Minibinder variants against a DUF402 domain-containing protein

The target is a DUF402 domain-containing protein from Eubacteriales.

Target sequence: MNKPSIFRTRYIPFETVDISSDELLFRDEELLITRWKAIKPRNDISGGISYTFLKEGIKISRFYDADKRFAYWYCDIIDVEFDNETDRFTLIDLLLDVKLMPDGTMKVLDADELAEALEKGLITQKQACSSLKKMDNILQQIYKGVFPPAICMEEIYWKV

Starting binder sequence: MILKIRKRKDLDGNLLITITLQREKDGDVYVLFIFIKISPDGIYVSIILLKNGKIIKEERFEFR

Predicted starting complex, target first:
């Protein structure tokens, strides 16, 4: 299985970052699993494991703190673009995020940025509605105690 | 009670099986994950029990 190129695009501020150097741990038609190290070690995060659900358009990451201990789950809402000719994924950040702490505390982030992006025409109404529906689905799973998805809990991908 | 079974192949072509059993009892949600990797060098099993999203038990087995 070939290692794809992976890029991350965000709208606020607009930028695209090449993250193809992340270590590929798993790839199929529905899922990418990658391991990464934080670029700026002083951010209290040393790295993580990211689970990119290609069809659902969500990315769930297990973050590790500076001591390489589990910090929290971090969920990004994304659009996924794939170019079959170049074997390239582009992960487009749709601005809504959720942190789930080890103690069960949940924080929804950047809903104001989603609203601002929509008001300024940086994203479409379809993108905004899709983000809210995906976020609602994630929140319902957390409320029901069934988050994260099973594959995220498989320890073979975790640094031991 | 909900049962889900998922099959995937890893990068080396090994079979990965995930079994999820979910049950609600007295307002608590229990989830049992059984992870099975079948490879030429062995079968690896991991079992995790969650209560309301928190791991309360885990076991690992290898069969070579």
């Amino acid at each position: 299985m070939n290692k794809p190129s992976i890029f991350r695009t965000r709208y606020i501020p607009f930028e695209t970052v090449d993250i193809s150097s992340d270590e590929l741990l798993f790839r199929d038609e529905e899922l990418l699993i990658t391991r990464w190290k934080a670029i700026k070690p002083r951010n209290d995060i040393s790295g993580g494991i990211s689970y990119t659900f290609l069809k659902e358009g969500i990315k769930i990451s297990r973050f590790y703190d500076a001591d390489k201990r589990f910090a929290y789950w971090y969920c990004d809402i994304i659009d996924v673009e794939f170019d079959n000719e170049t074997d390239r994924f582009t992960l487009i950040d749709l601005l809504l995020d959720v942190k789930l702490m080890p103690d069960g505390t949940m924080k929804v982030l950047d809903a104001d940025e989603l609203a601002e992006a929509l008001e300024k025409g940086l994203i479409t109404q379809k993108q905004a509605c899709s983000s809210l529906k995906k976020m609602d689905n994630i929140l319902q799973q957390i409320y029901k105690g069934v988050f994260p998805p099973a594959i995220c809990m498989e320890e073979i991908y975790w640094k031991v | 009670m909900i049962l889900k079974i998922r099959k995937r192949k890893d990068l080396d072509g090994n079979l990965l099986i995930t079994i999820t059993l979910q049950r609600e009892k007295d307002g608590d949600v229990y989830v049992l994950f059984i992870f099975i990797k079948i490879s030429p060098d062995g079968i690896y099993v991991s079992i995790i029990l969650l209560k309301n999203g928190k791991i309360i038990k885990e076991e690992r087995f290898e069969f070579r």

All structures and binding outcomes described here are computed predictions, not measurements.

The first variant makes two changes, Leu11Phe and Leu16Asn, to the starting binder, which serves as the current lead. The binder's Leu11, in a loop, lies against target residues Leu24, Leu25, Phe26 and Arg27, and its Leu16, on strand 2, also meets that Phe26. In this model, the pair appears to leave the binder much worse at binding the target. The variant cannot be placed reliably. A bulky ring and a polar amide may both disturb this largely nonpolar contact, but their effects cannot be separated.

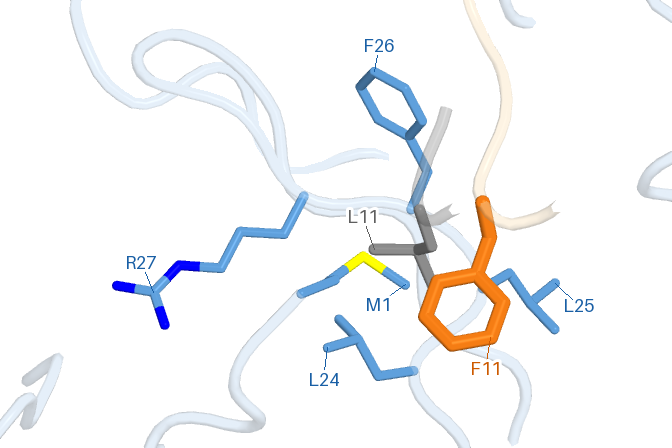
Leu11Phe beside target Met1 and Leu24 to Arg27, with the old side chain in gray, the new one in orange and target residues in blue. Only one of the repeated predictions is pictured each time, with dashes for its possible hydrogen bonds; the text goes by what most predictions agree on, which may be fewer bonds.

Leu11Val alone shortens the loop residue that rests on the target's Leu24 to Arg27. Predicted target engagement is reduced relative to the current lead, and the change is dropped. The binder's position on the target becomes uncertain. Valine is just as nonpolar in character but branches closer to the backbone, so leucine's reach and shape probably matter here.

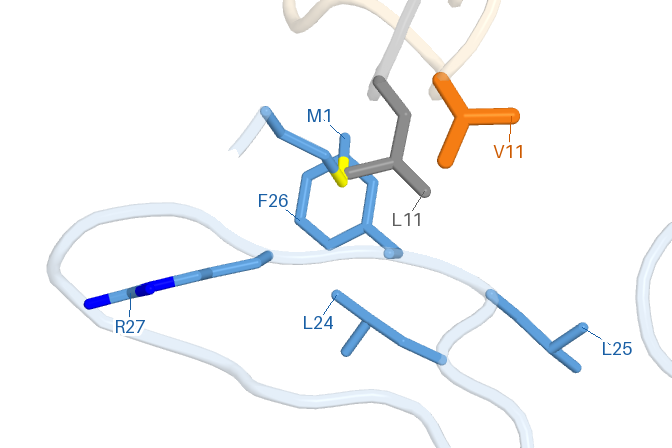
Leu11Val beside target Met1 and Leu24 to Arg27.

Arg6Lys is paired with Leu50Gly. The binder's Arg6, on strand 1, forms a salt bridge with target Glu30, and Leu50, on strand 4, only grazes target Met153. Relative to the current lead, the pair seems to strongly disfavor modelled complex formation, and it is set aside. No dependable arrangement of the complex emerges. Lysine keeps the positive charge, whereas glycine removes a whole side chain and tends to destabilize strands, making Leu50Gly the likelier cause.

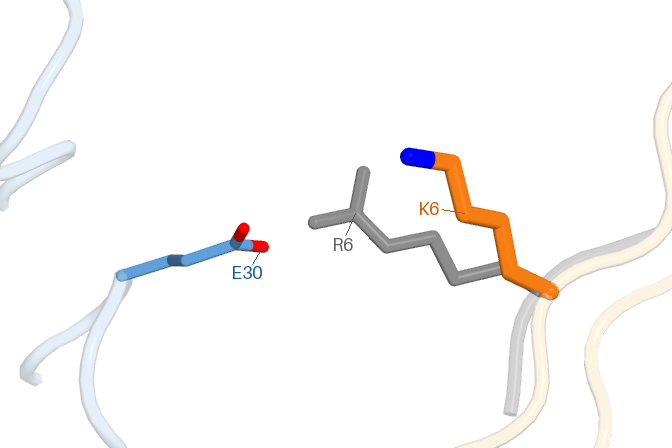
Arg6Lys near target Glu30, with the variant superimposed on the earlier design's pose.

Another variant combines Arg6Lys, at the same salt bridge to target Glu30, with Lys54Ile on strand 5, where the lysine has no lasting contact with the target. In this model, the binder appears better at binding, and the variant becomes the current lead. Lys6 keeps the salt bridge, and Ile54 brushes target Pro102. Isoleucine suits a strand and may steady it, though either change could supply the gain. Lysine is evidently tolerated at position 6, which adds to the suspicion of Leu50Gly.

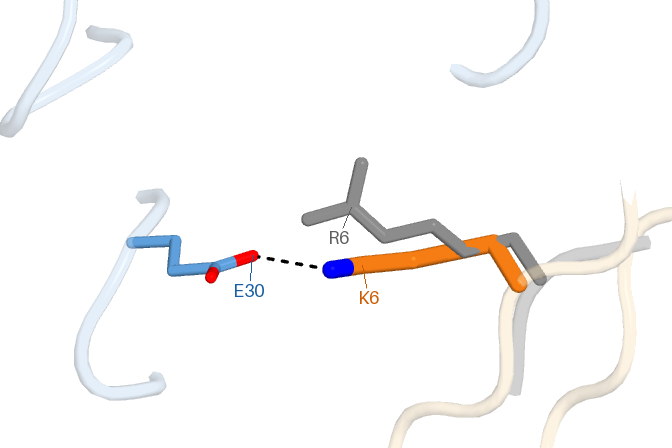
Arg6Lys near target Glu30.

Phe33Val and Phe35His replace two neighboring rings on the binder's strand 3. Both rest on the target's helical Ala150 and Met153, and Phe35 also reaches target Glu154. The predicted effect on target engagement is a reduction, so both phenylalanines stay. Val33 retains only Ala150. His35 still meets Met153 and Glu154 and hydrogen-bonds to the target backbone at Ala150 and Glu154. Those bonds apparently do not make up for the lost nonpolar surface.

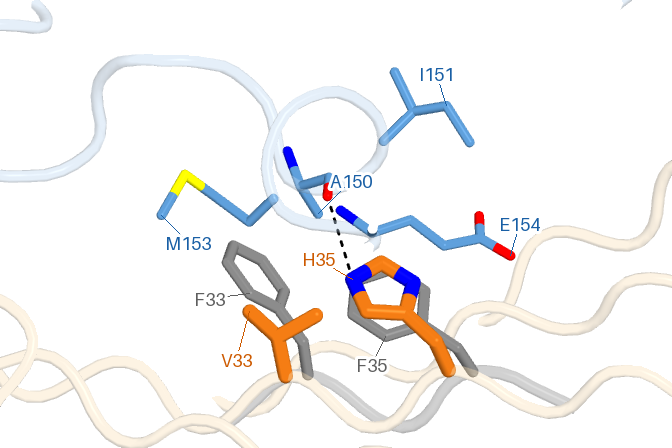
Phe35His and Phe33Val beside target Ala150, Ile151, Met153 and Glu154.

Arg8Trp comes with Phe35Val. In the current lead, Arg8 on strand 1 lies along target Phe26 and Leu31, while Phe35 covers target Ala150, Met153 and Glu154. Against that lead, the pair is predicted to disfavor complex formation heavily and is not kept. The model gives no trustworthy placement. Tryptophan lacks arginine's flexibility and charge, and valine is much smaller than phenylalanine, so the two main contact patches may be disrupted at once.

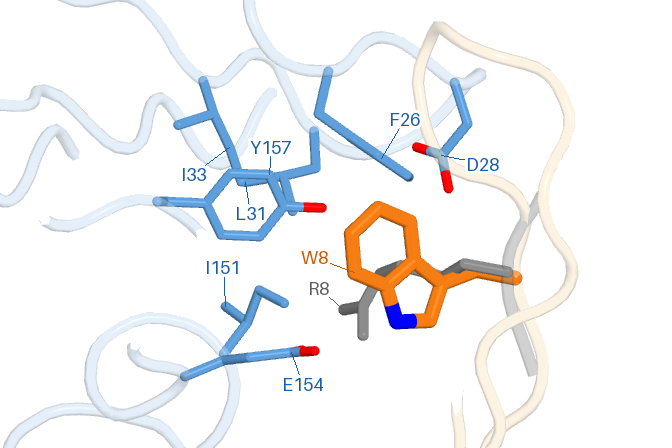
Arg8Trp among target Phe26, Asp28, Leu31 and Tyr157, with the variant superimposed on the earlier design's pose.

Gly53Pro and Arg60Lys alter two polar contacts. The binder's loop residue Gly53 makes a backbone-to-backbone hydrogen bond with target Gly145, and Arg60 on strand 5 forms a salt bridge with target Glu155. In this model, the changes appear to leave the binder far worse at binding, and neither is kept. The bound arrangement is unresolved. Proline has no backbone NH and cannot adopt many of glycine's turn conformations, so it is the stronger suspect, although the shorter lysine may contribute.

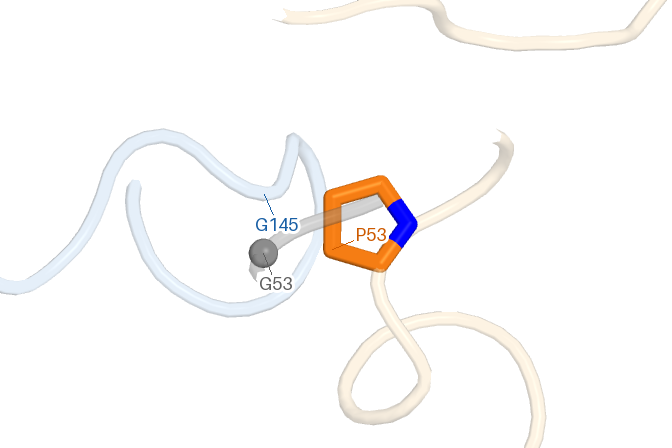
Gly53Pro near target Gly145.

Lys6Ala removes the binder side chain that pairs with target Glu30. Computed engagement falls below that of the current lead, and Lys6 stays. Ala6 makes no steady contact. Elsewhere, the binder's Leu11 loses target Arg27, its Gln22 loses target Val146, and its Leu16 moves from target Phe26 to Ile156. The salt bridge probably helps hold the binder in register as well as attracting the target.

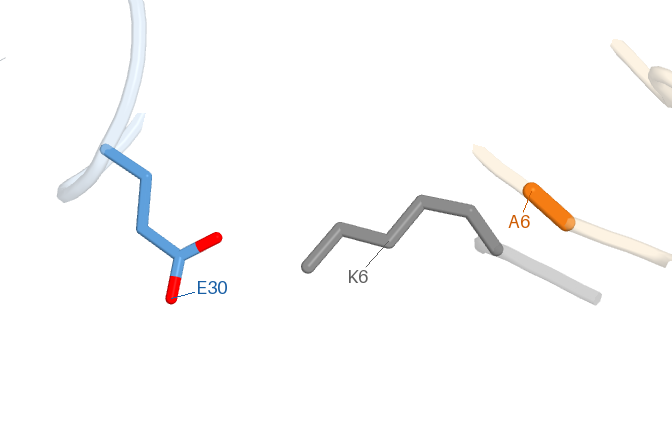
Lys6Ala near target Glu30.

Gln22Phe on strand 2 is tried with Val29Asp on strand 3. The binder's Gln22 rests on target Val146, and its Val29 lightly contacts target Lys144 and Val146. Relative to the current lead, the pair seems to strongly disfavor the predicted complex and is discarded. Phe22 still meets Val146, and Asp29 lies against Lys144 without forming a salt bridge. These contacts hardly explain so large a loss, though aspartate's poor fit to strands may play a part.

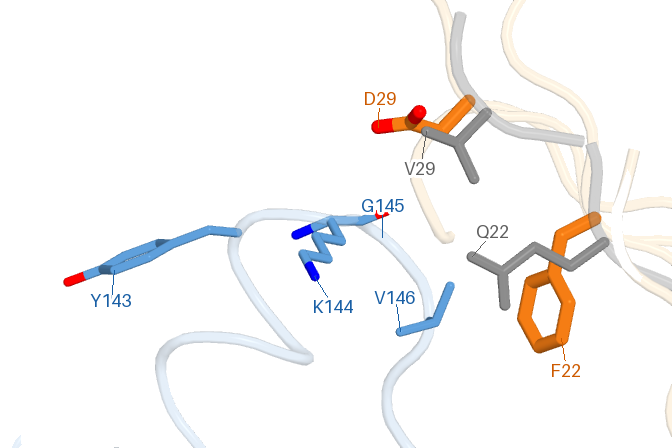
Val29Asp and Gln22Phe beside target Tyr143 to Val146.

Lys6Tyr replaces the partner of target Glu30, while Thr20Leu alters a strand 2 residue that just reaches target Ala150. The modelled binder appears worse at binding, so the current lead stands. Tyr6 finds no stable partner, and Leu20 remains marginal. The binder's Leu11, Leu16 and Gln22 shift as they do with Lys6Ala, and its Arg8 gains a salt bridge to target Glu154 and a hydrogen bond to target Tyr157. The repeated shift suggests that losing the charge at position 6 is again the problem.

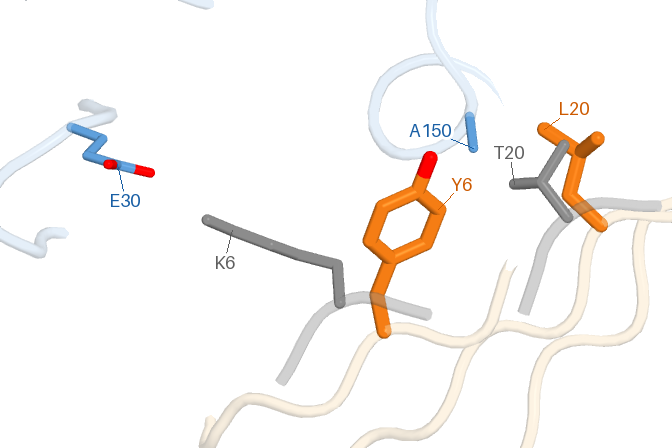
Lys6Tyr and Thr20Leu with target Glu30 and Ala150.

Ile54Ala trims the strand 5 residue that skims target Pro102. Predicted engagement is comparable to that of the current lead, which keeps Ile54. Ala54 has no persistent target contact, so the touch on Pro102 seems to be worth little. The earlier gain may therefore owe more to removing Lys54, or to Arg6Lys, than to isoleucine itself.

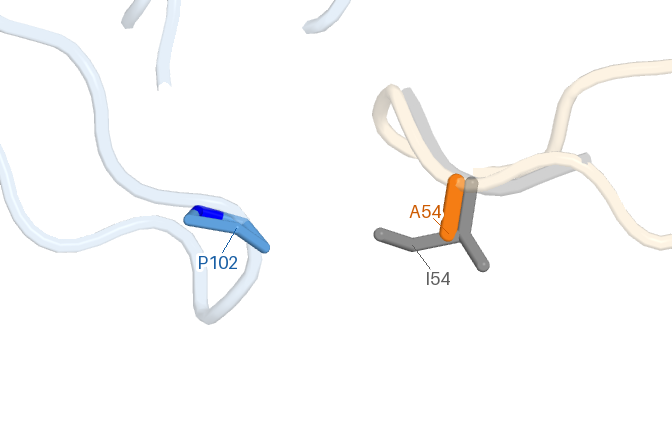
Ile54Ala near target Pro102.

Phe35Ile is tested alone, replacing the ring that spans target Ala150, Met153 and Glu154. Compared with the current lead, it is predicted to make complex formation much less favorable and is dropped. Ile35 keeps Met153 and Glu154 but loses Ala150. The binder's Leu16 leaves target Phe26 for Ile151, and its Val31 and Lys37 pick up target Val146 and Ile156, respectively. Being nonpolar is apparently not enough at position 35, where the flat ring probably sets how the binder sits on the helix.

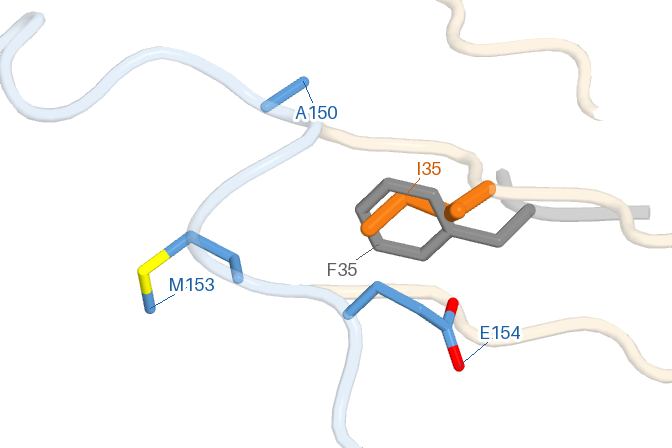
Phe35Ile beside target Ala150, Met153 and Glu154.

Arg8Asn and Ile54Phe change the binder residue lying along target Phe26 and Leu31 and the one at the edge of target Pro102. In this model, the variant appears far worse at binding, and it is not carried forward. Its docking is too uncertain to read contacts from. Asparagine lacks both the charge and the long aliphatic stem of arginine, which may explain the loss, but a clash from the larger Phe54 cannot be excluded.

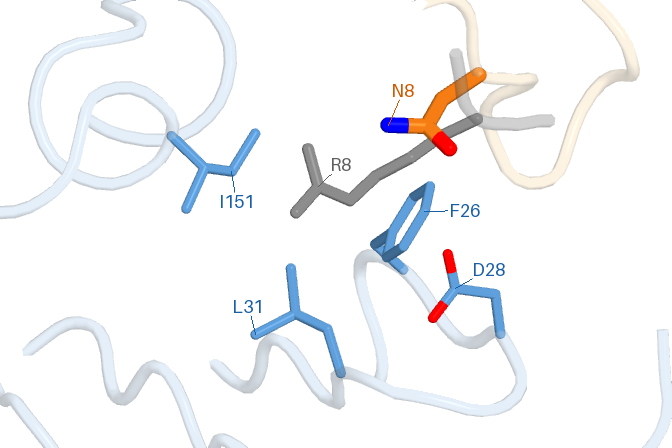
Arg8Asn among target Phe26, Asp28, Leu31 and Ile151.

Ile48Val removes one carbon from a strand 4 residue that makes only light contact with target Met153 in the current lead. Predicted target engagement improves, and this variant becomes the current lead. Val48 touches Met153 just as lightly, while the binder's Arg60 now also lies against target Glu155. The smaller side chain may let the sheet settle closer, although the contacts offer little direct explanation.

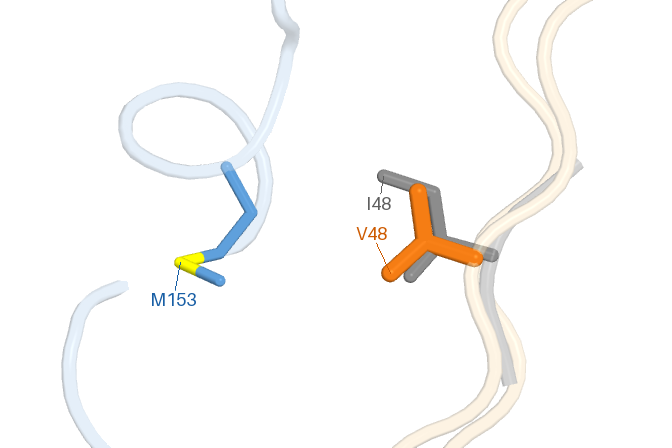
Ile48Val near target Met153.

Ser46Glu on strand 4 is combined with Glu58Arg on strand 5. The binder's Ser46 scarcely reaches target Glu155, and its Glu58 sits near that same residue, negative charge against negative charge. The pair seems to favor complex formation in the prediction and is adopted into the current lead. Arg58 forms a salt bridge with target Glu155, lies against it and Trp158, and hydrogen-bonds to the backbone of Met153. Glu46 rests on target Glu154 and Glu155 despite their like charge and hydrogen-bonds to the Glu155 backbone, while the binder's Arg60 loses its extra packing there. Turning repulsion into attraction at position 58 is a plausible reason, but the two changes are not separated.

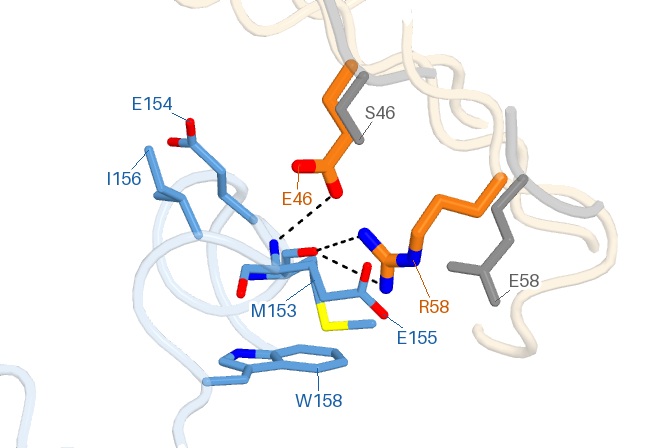
Ser46Glu and Glu58Arg beside target Met153 to Ile156 and Trp158.

Leu11Tyr is paired with the reversion Glu46Ser. The binder's Leu11 covers target Leu24 to Arg27, and its Glu46 contacts target Glu154 and Glu155. In this model, the pair appears to weaken binding greatly and is not kept. Tyr11 touches only target Met1, and Ser46 hardly reaches Glu155. The binder's Arg8 trades target Asp28 for Glu154 and Ile151, its Leu16 slides from target Phe26 to Ile156, and its Arg58 loses the backbone hydrogen bond. Tyrosine probably fits the leucine site poorly, though both changes give up contacts.

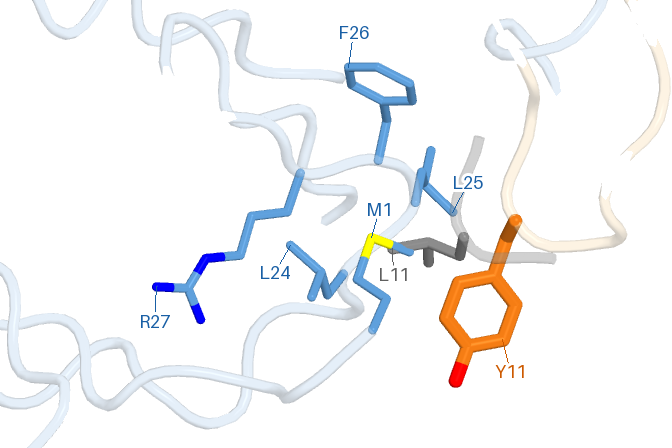
Leu11Tyr beside target Met1 and Leu24 to Arg27.

Lys6Arg restores the original partner of target Glu30, and Phe35Trp enlarges the ring over target Ala150, Met153 and Glu154. Predicted engagement is sharply reduced relative to the current lead, which stands. Arg6 keeps the salt bridge, but Trp35 meets target Glu154 and Ile156 and leaves Ala150 and Met153. The binder's Phe33 also slips off Met153, its Glu46 stops resting on target Glu155, and its Arg58 loses target Trp158. The larger ring is the likelier cause, apparently displacing its neighbors along the helix.

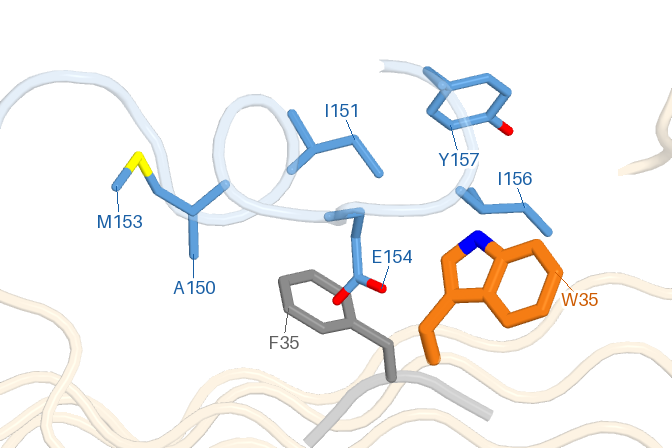
Phe35Trp beside target Ala150, Met153, Glu154 and Ile156.

Leu16Met alters the binder residue resting on target Phe26, and Glu46Lys reverses the charge beside target Glu154 and Glu155. Relative to the current lead, the pair seems to disfavor the modelled complex and is set aside. Met16 keeps Phe26 and adds target Tyr157, and Lys46 forms a salt bridge with Glu154. However, Glu46's packing and backbone hydrogen bond are gone, the binder's Arg8 loses target Asp28, and its Arg58 loses target Trp158 and the bond to the Met153 backbone. The better charge match may not repay the disturbed network around it.

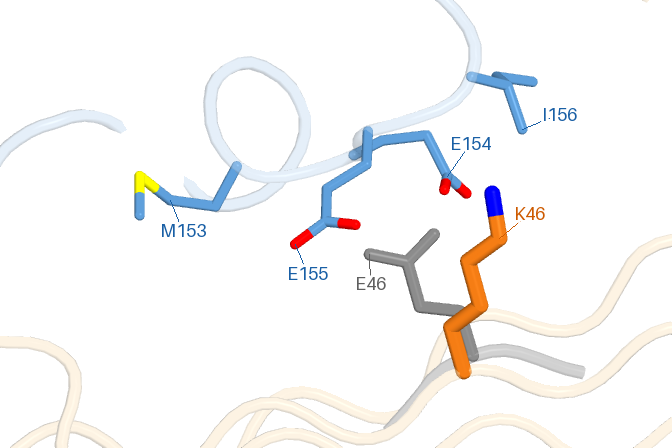
Glu46Lys beside target Met153 to Ile156.

Leu11Phe is tried with Thr20Val, changing the binder's contact with target Leu24 to Arg27 and its slight contact with target Ala150. In this model, the variant appears worse at binding, and the current lead is retained. Phe11 keeps all of leucine's partners and adds target Met1, while Val20 remains marginal. The contacts do not explain the loss, although it fits the preference for leucine suggested by the other variants at position 11.

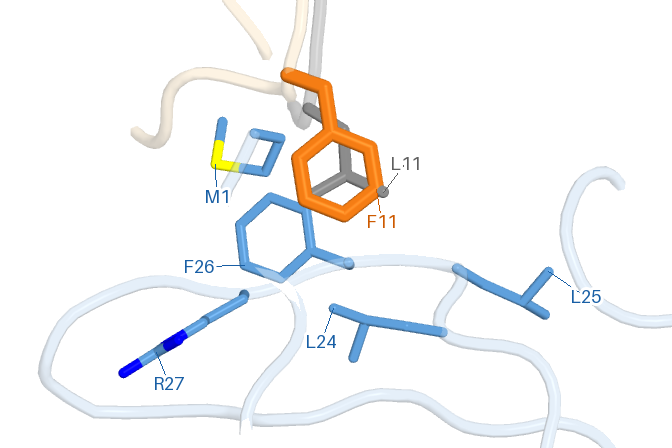
Leu11Phe beside target Met1 and Leu24 to Arg27.

The best design overall carries Arg6Lys, Ser46Glu, Ile48Val, Lys54Ile and Glu58Arg. It is predicted to bind far better than the starting binder, and its interface is modelled with confidence.

Final binder sequence: MILKIKKRKDLDGNLLITITLQREKDGDVYVLFIFIKISPDGIYVEIVLLKNGIIIKRERFEFR

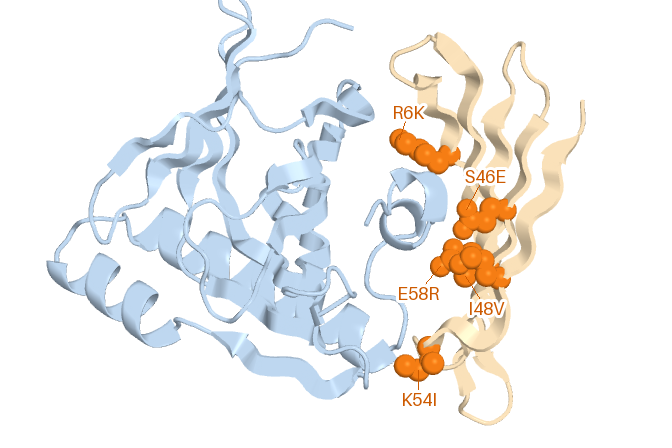
The final complex, with the target in pale blue, the binder in pale orange and side chains that differ from the start as orange spheres.

The predictions favor a binder that holds two patches of this target. On the target strand around Phe26, they favor leucine at binder positions 11 and 16, arginine at 8 to lie along Phe26 and Leu31 and pair with Asp28, and a positive side chain at 6 for Glu30. On the target helix around Ala150 and Met153, they favor phenylalanine at binder positions 33 and 35, supported by Ile55 and the small Val48. At the acidic edge of that patch, binder Arg58 and Arg60 pair with target Glu155, and binder Glu46 bonds to its backbone. The binder's Gly53 adds a backbone link to target Gly145, while position 54 accepts isoleucine or alanine.

The predictions argue most directly against removing the charge at binder position 6, shortening Leu11 or exchanging the Phe35 ring for an aliphatic side chain. Less certainly, because the changes come in pairs, they disfavor aromatic residues at 11, other rings at 35, replacing Arg8, proline at 53, and glycine or aspartate within the strands. An added contact or salt bridge is no guarantee of better predicted binding, especially when it displaces contacts already in place.